# Antibody Fv variants against a Cyanophyceae DNA polymerase beta domain protein

The target is a DNA polymerase beta domain protein region from Cyanophyceae.

Target sequence: MKATVFKTNQSSLGNSMIDQRKILAEVKNFTQELYQDKLDKIILFGSRARGDYRQDSDVDILIVLKNDFHYSQEIEKTSDFIAKLSLNYDMVISRSFTNSFDYRNSKTPFFLNVRREGIIL

Starting Fv, numbered sequentially along each chain: VH: EVQLVQSGAEVKKPGESLKISCKGSGYTFTKYWLGWVRQMPGKGLEWMGYIMIKYDVSRYSEKFKVQVTISADKSISTAYLQWSSLKASDTAMYYCARLKIDKNDPSYIDVWGQGTLVTVSS VL: DIVMTQTPLSLSVTPGQPASISCRSSQSLLLSSGKNYLHWYLQKPGQSPQLLIYEASKRASGVPDRFSGSGSGTDFTLKISRVEAEDVGVYYCMQTYDEPYTFGQGTKVEIK

Co-folded model of the target and the binder:
Amino acid sequence: MKATVFKTNQSSLGNSMIDQRKILAEVKNFTQELYQDKLDKIILFGSRARGDYRQDSDVDILIVLKNDFHYSQEIEKTSDFIAKLSLNYDMVISRSFTNSFDYRNSKTPFFLNVRREGIIL
Amino acid sequence: EVQLVQSGAEVKKPGESLKISCKGSGYTFTKYWLGWVRQMPGKGLEWMGYIMIKYDVSRYSEKFKVQVTISADKSISTAYLQWSSLKASDTAMYYCARLKIDKNDPSYIDVWGQGTLVTVSS
Amino acid sequence: DIVMTQTPLSLSVTPGQPASISCRSSQSLLLSSGKNYLHWYLQKPGQSPQLLIYEASKRASGVPDRFSGSGSGTDFTLKISRVEAEDVGVYYCMQTYDEPYTFGQGTKVEIK
Repeated sequence: MKATVFKTNQSSLGNSMIDQRKILAEVKNFTQELYQDKLDKIILFGSRARGDYRQDSDVDILIVLKNDFHYSQEIEKTSDFIAKLSLNYDMVISRSFTNSFDYRNSKTPFFLNVRREGIIL
Repeated sequence: EVQLVQSGAEVKKPGESLKISCKGSGYTFTKYWLGWVRQMPGKGLEWMGYIMIKYDVSRYSEKFKVQVTISADKSISTAYLQWSSLKASDTAMYYCARLKIDKNDPSYIDVWGQGTLVTVSS
Repeated sequence: DIVMTQTPLSLSVTPGQPASISCRSSQSLLLSSGKNYLHWYLQKPGQSPQLLIYEASKRASGVPDRFSGSGSGTDFTLKISRVEAEDVGVYYCMQTYDEPYTFGQGTKVEIK
């Protein structure tokens, strides 16, 4: 007979909020260190910013950089960290990039919603 | 006193592996990045890449991306530069370099190791 | 990659005379904050490099005030107001604006 140990979440709601706060703090610290003065701001958006998320909803992050950038390069710079963080918390963490000008001035529905509903970290 | 102390000179043959080290002391090792700089004989300085020690994230100049591995062991405040198969063209002086990090200011190298001479000859 | 171009590549100076080294980048190193991601290093004969100037114009701790840096954007200058014997070596500019970080080719300063 094999012995099986099941771990259960004793306080799922409290733990979920604590995990989100830890994830956002780690994202903020890493992103600030990687981009330094090139970083404008970091924004939580989507359902977790609105407060209507499910427990399995993505953590949606928008990284606003002061300068123009090559999107694929910035994805590559952040991939190892995001993968490690997602594994540690068993959550999907999604990041996107924009520059400061587009964040402030773009009139697409995405940027209108982010400016209206996003939470600056 | 802040110091970066590198492992000693190496004489190797093509195809051999090598791992050279850089030990940091006098500061909190995980608070900084640590980079590697190559200087071929009679030539200038070339940036190879770095490691964000706190996050165990290494990044490479494209020229070196498949040729070397940059790693660290936080428990002994030591970073490494490693080749799986050396070439004669890897003959150079290799410096480790501490990058000062501030969210408001540009990073720059503020402390250098003494260098490790690697000679690869047939 | 950002190309850093130094001129001259070699400089022979009479002791006590000034020296000037130019560094040009293939794109601006100036961020909207007003900071330039340009730094200067000296490699004395047989030694590892050492920091002289960071952020274009700030002297590192312990660096004599005869060393000064100036410039912004794409054009930068290192000046030595009165060259001394211990100033011989190779001077490098370095950008940390974008990866990969890159150095200039170096300027060898000698005493004649």

All structures and binding effects described here come from computation, not measurement.

Mutant 1. The swap VL Y97L, in CDR-L3, is expected to leave binding about the same. VL Tyr97 hydrogen-bonds to target Lys38 through its backbone, and leucine keeps that bond. A main-chain contact needs no aromatic ring, which probably explains the tolerance. The starting design remains the running best.

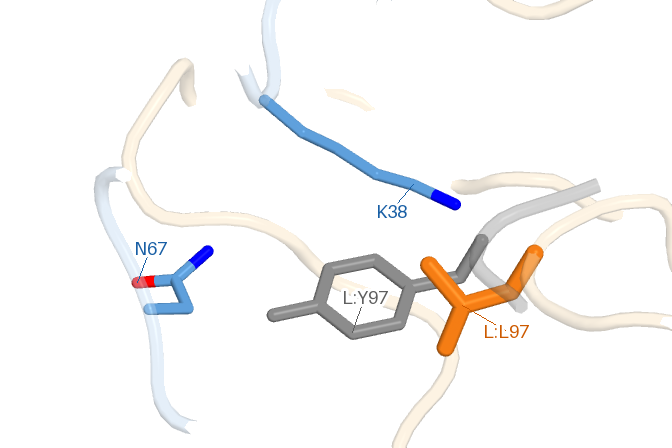
VL Y97L beside target Lys38 and Asn67, with the old side chain in gray, the new one in orange and target residues in blue. These views use one predicted model apiece and draw its polar contacts as dashes; the description keeps to bonds found in a majority of the models.

Mutant 2. VL Y37R, in CDR-L1, is expected to hurt binding badly. VL Tyr37 rests against target Lys38, whereas the arginine mutant cannot be placed reliably on the target. An aromatic ring is a good neighbor for a lysine, and putting a second positive charge there may cause repulsion. The tyrosine stays.

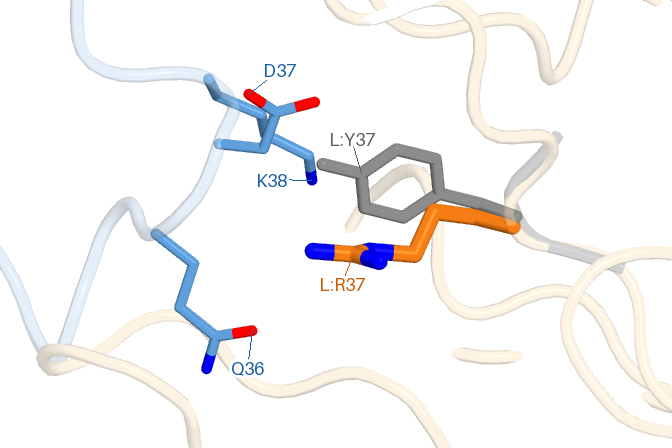
VL Y37R laid onto the earlier design's pose, with target Gln36, Asp37 and Lys38.

Mutant 3. Together, VH M52Y in CDR-H2 and VH D102E in CDR-H3 are expected to hurt a great deal. VH Met52 nestles against Phe30, Glu33 and Leu34 on a target helix, while VH Asp102 only grazes target Gln36. The mutant has no dependable bound structure from which to read new contacts. A rigid tyrosine may not fit where flexible methionine does, but neither swap is tested alone, and both are dropped.

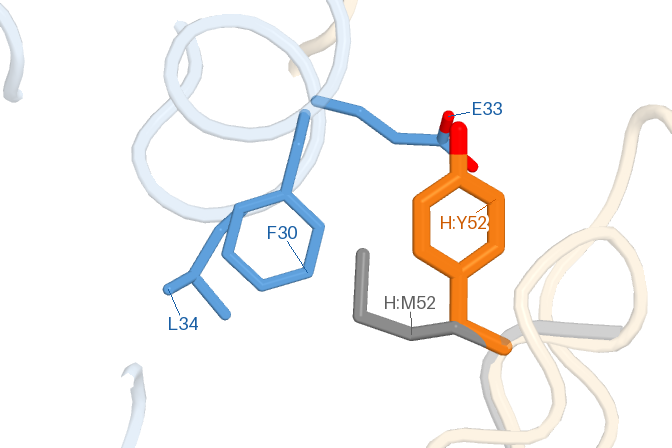
VH M52Y superimposed on the earlier pose, with target Phe30, Glu33 and Leu34.

Mutant 4. In CDR-L1, VL S32Y is expected to hurt severely. VL Ser32 makes only glancing contact with target Lys66, and with tyrosine the Fv's placement becomes uncertain. Its neighbors VL Leu31 and Ser33 both engage the target loop at Asp37, so a large ring between them could crowd a close approach. Serine is retained.

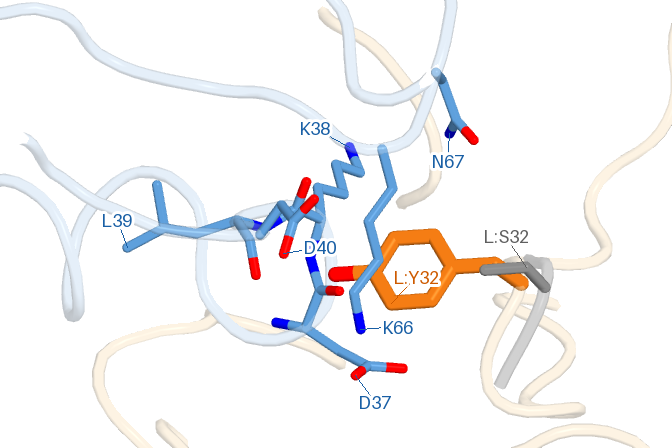
VL S32Y overlaid on the earlier pose, with target Asp37, Lys38, Leu39, Asp40, Lys66 and Asn67.

Mutant 5. Pairing VH R59K in CDR-H2 with VL L31Q in CDR-L1 is expected to make little difference. VH Arg59 forms a salt bridge with target Glu76 and leans on target Lys77; lysine instead hydrogen-bonds to the Lys77 backbone. VL Leu31 lies across target Asp37, Lys38, Lys66 and Asn67, while glutamine stays against Asp37 and Lys38 and hydrogen-bonds to Asn67. Among other shifts, target Glu33 gains a salt bridge with VH Lys54 but loses its hydrogen bond with VH Trp33. The gains and losses may cancel, and the running best is unchanged.

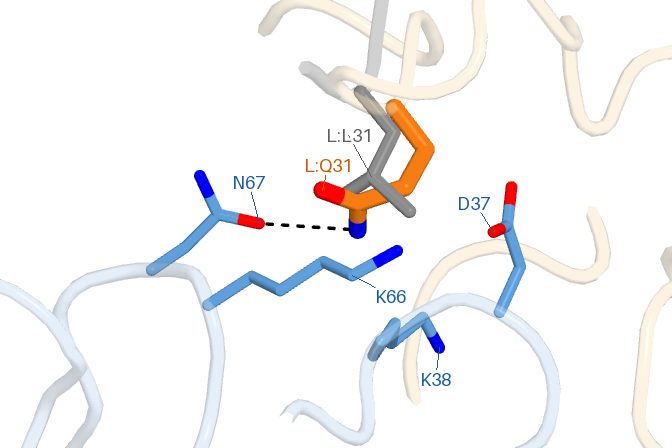
VL L31Q with target Asp37, Lys38, Lys66 and Asn67.

Mutant 6. VL Y97T, in CDR-L3, is expected to help. Threonine preserves the tyrosine's backbone hydrogen bond to target Lys38. Elsewhere, packing is lost between VH Ile101 and target Gln36, VL Leu31 and target Asp37, and VL Tyr37 and target Lys38, so the contacts do not explain the gain. This mutant becomes the running best.

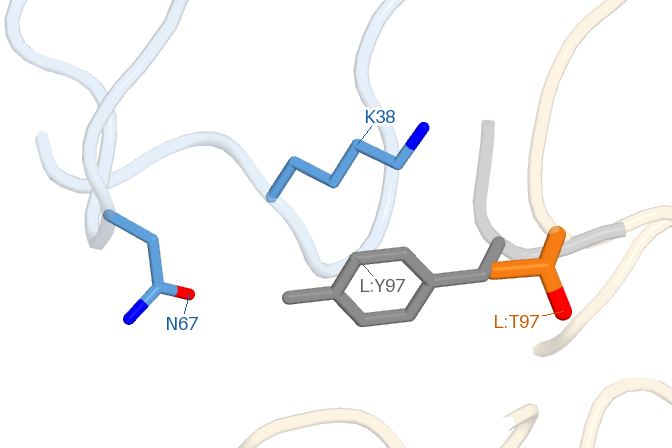
VL Y97T with target Lys38 and Asn67.

Mutant 7. The CDR-H3 swaps VH I101S and K103Y are expected to hurt. In the running best, VH Ile101 sits against target Glu33; serine trades that for a hydrogen bond to target Gln36. Tyrosine at VH 103 touches target Gln32, as lysine does. VH Lys65 gains a salt bridge with target Glu76, but VH Trp33 comes away from target Leu34. The new polar contacts may not repay the lost nonpolar packing, though the cost cannot be assigned to either swap. Neither is kept.

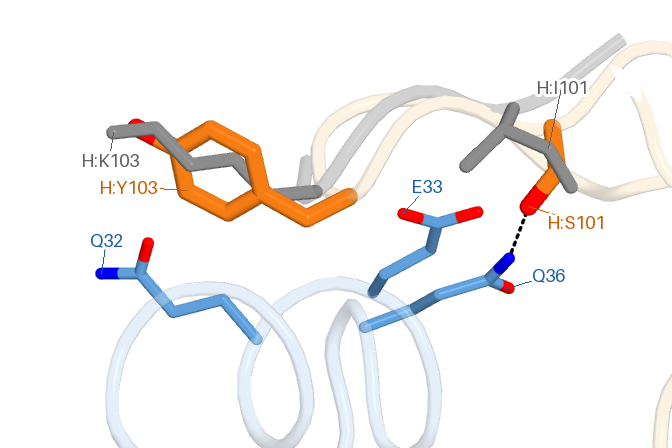
VH I101S and K103Y with target Gln32, Glu33 and Gln36.

Mutant 8. No real change in binding is expected from VH S107P, in CDR-H3. Serine hydrogen-bonds to target Gln36, whereas proline merely brushes it, and VH Lys103 loses its packing against target Gln32. Proline restricts the backbone, which might offset the missing bond. The running best keeps serine.

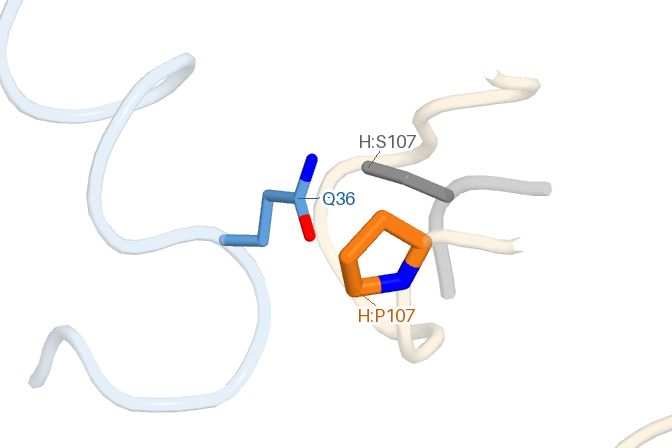
VH S107P with target Gln36.

Mutant 9. VH M52Y in CDR-H2, combined with VH P106T in CDR-H3, is expected to hurt greatly. Beforehand, VH Met52 contacts target Phe30 and VH Pro106 just reaches target Gln36; afterward, no trustworthy arrangement emerges. Tyrosine at VH 52 is shared with mutant 3, making it the likelier cause, although removing a proline could also disturb CDR-H3. Both swaps are set aside.

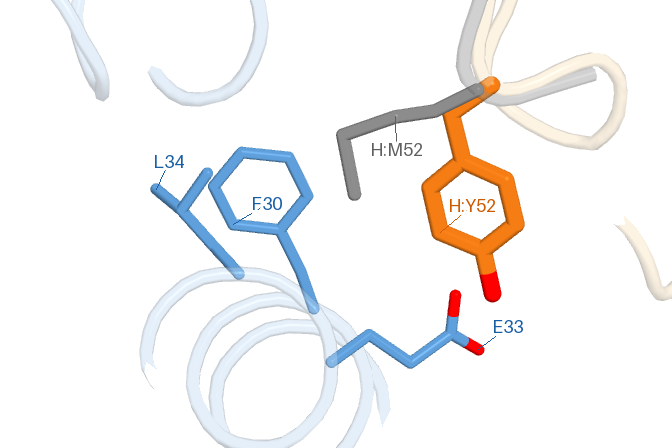
VH M52Y placed on the earlier pose, with target Phe30, Glu33 and Leu34.

Mutant 10. With VH K54R in CDR-H2 and VL T97Y in CDR-L3, binding is expected to hold roughly steady. Arginine preserves the lysine's salt bridge to target Glu33, and the backbone bond from VL 97 to target Lys38 persists. VH Ile101 regains packing on target Gln36, and VL Leu31 settles against target Asp37 and Lys66. Possibly offsetting this, VH Asp56 loses its salt bridge with target Lys84 and VH Val57 leaves target Phe81. The pair is not carried forward.

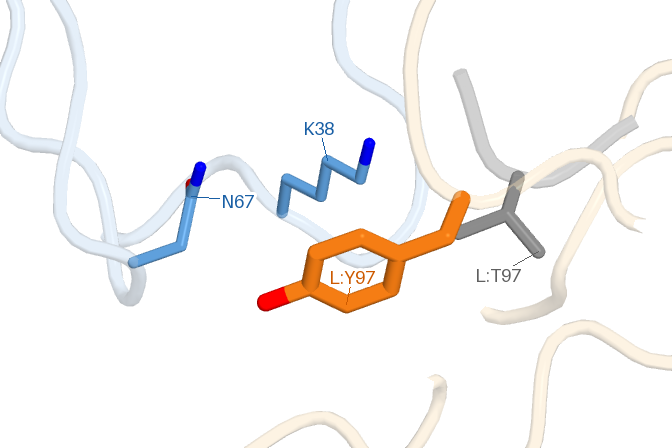
VL T97Y with target Lys38 and Asn67.

Mutant 11. Combining VH S107P in CDR-H3 with VL T97Y in CDR-L3 is expected to help. Proline replaces the serine's hydrogen bond to target Gln36 with packing against that residue, and tyrosine keeps the backbone bond to target Lys38. VH Ile101 also closes on target Gln36 and VL Leu31 on target Asp37 and Asn67, while VH Lys103 leaves target Gln32. Proline alone is neutral in mutant 8, and threonine outranks tyrosine in mutant 6, so the benefit seems to depend on the combination, perhaps through a closer fit to the target loops. Both swaps enter the running best.

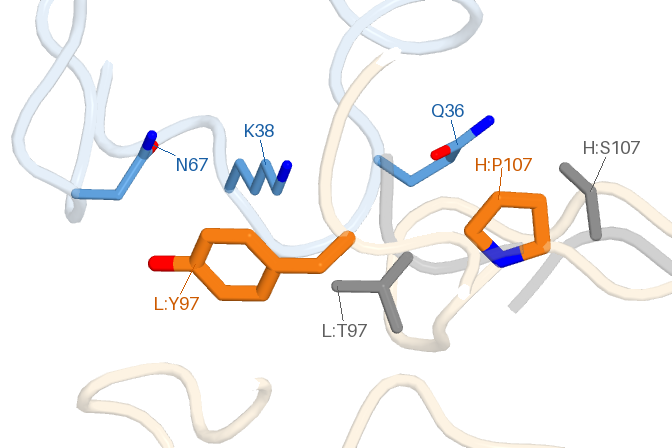
VL T97Y and VH S107P with target Gln36, Lys38 and Asn67.

Mutant 12. VH L34I in CDR-H1 and VH K54R in CDR-H2 are jointly expected to help. Neither leucine nor isoleucine at VH 34 makes lasting contact with the target, and here both lysine and arginine at VH 54 only skim target Glu33. The contacts offer no explanation. An indirect effect on loop shape is possible, but neither swap can take the credit alone. This is the new running best.

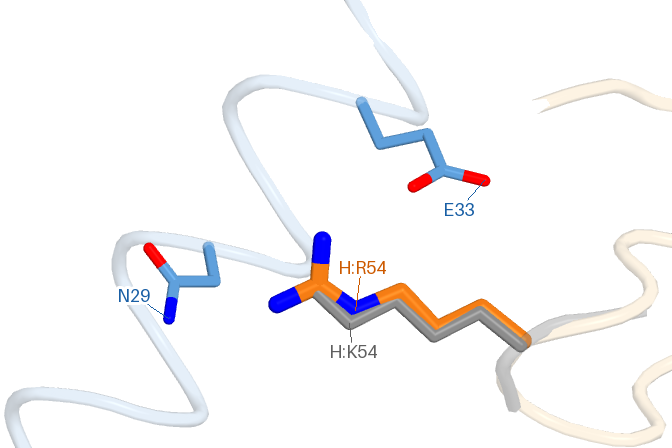
VH K54R with target Asn29 and Glu33.

Mutant 13. VH R59P, in CDR-H2, is expected to be about neutral. Proline still touches target Lys77 but gives up the arginine's salt bridge to target Glu76, which now has the like-charged VH Glu62 nearby. A new salt bridge between VL Glu99 and target Lys77 may compensate. Along with mutant 5, this suggests that the arginine's bridge is replaceable. The running best stands.

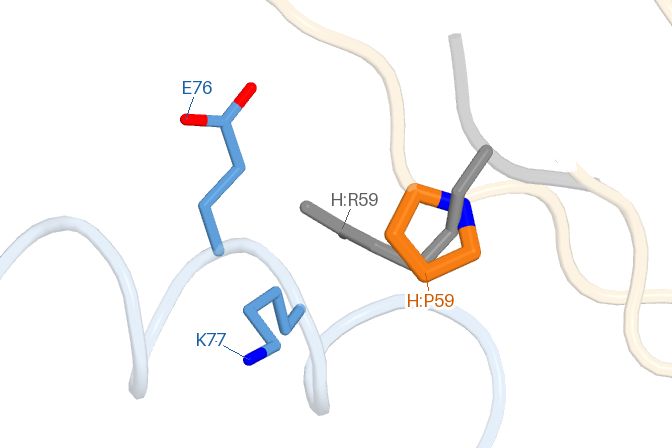
VH R59P with target Glu76 and Lys77.

Mutant 14. VH Y55L in CDR-H2, with VH P107K in CDR-H3, is expected to hurt sharply. VH Tyr55 hydrogen-bonds to the backbone of target Asn29 and Phe30 and fits against target Phe30, Glu33 and Phe81. Leucine, lacking both hydroxyl and ring, only touches target Asn29 and Glu33. Lysine at VH 107 keeps the proline's contact with target Gln36 and adds a hydrogen bond to the target Leu34 backbone. Other hydrogen bonds appear elsewhere, but VH Asp56 loses its backbone bond to target Lys84 and VH Val57 leaves target Asp80. Removal of the tyrosine plausibly drives the loss, though it is not isolated. Neither swap is adopted.

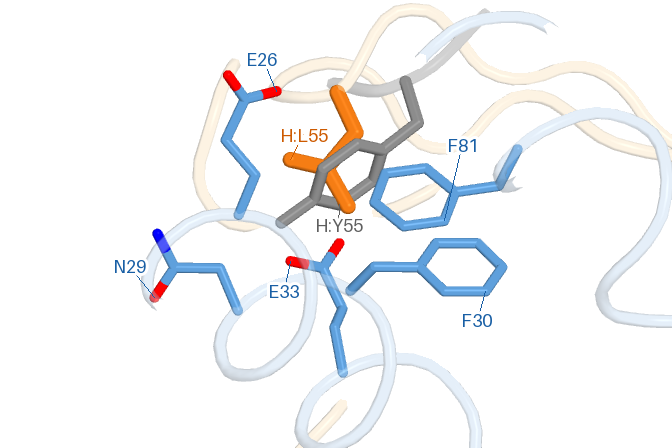
VH Y55L with target Glu26, Asn29, Phe30, Glu33 and Phe81.

The best design overall is mutant 12, which is predicted to bind far better than the start and has a confidently modelled interface. It carries VH L34I, K54R and S107P, with VL back at its starting sequence.

Final Fv: VH: EVQLVQSGAEVKKPGESLKISCKGSGYTFTKYWIGWVRQMPGKGLEWMGYIMIRYDVSRYSEKFKVQVTISADKSISTAYLQWSSLKASDTAMYYCARLKIDKNDPPYIDVWGQGTLVTVSS VL: DIVMTQTPLSLSVTPGQPASISCRSSQSLLLSSGKNYLHWYLQKPGQSPQLLIYEASKRASGVPDRFSGSGSGTDFTLKISRVEAEDVGVYYCMQTYDEPYTFGQGTKVEIK

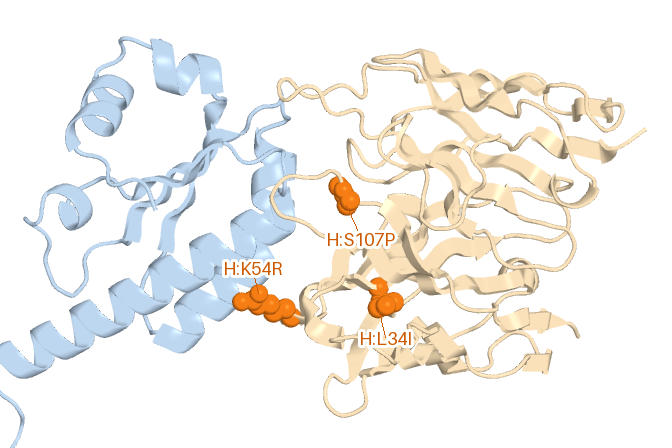
The whole final complex, with the target in pale blue, the binder in pale orange and side chains that differ from the start as orange spheres.

Against the target helices, the predictions favor aromatic and flexible nonpolar side chains. VH Trp33, Met52 and Tyr55 together cover target Phe30, Glu33, Leu34 and Phe81, with the tryptophan and tyrosine also supplying hydrogen bonds. Nearby, VH Arg59 and VL Asp98 complement the charges of target Glu76 and Lys77, although the arginine appears dispensable.

Along the target loops, they favor nonpolar packing from VH Ile101 and Pro107 at target Gln36, and from VL Leu31 and Tyr37 around target Lys38. VL Ser33 and the VH Lys103 backbone hydrogen-bond to target Asp37. VL 97 works through its backbone and accepts several side chains, with tyrosine preferred over threonine when VH Pro107 is present. VH Ile34 and Arg54 are favored as a pair despite making little contact.

The predictions argue most directly against arginine at VL 37 and tyrosine at VL 32. On the evidence of paired swaps, they also discourage tyrosine at VH 52, leucine at VH 55, and VH Ser101 combined with Tyr103.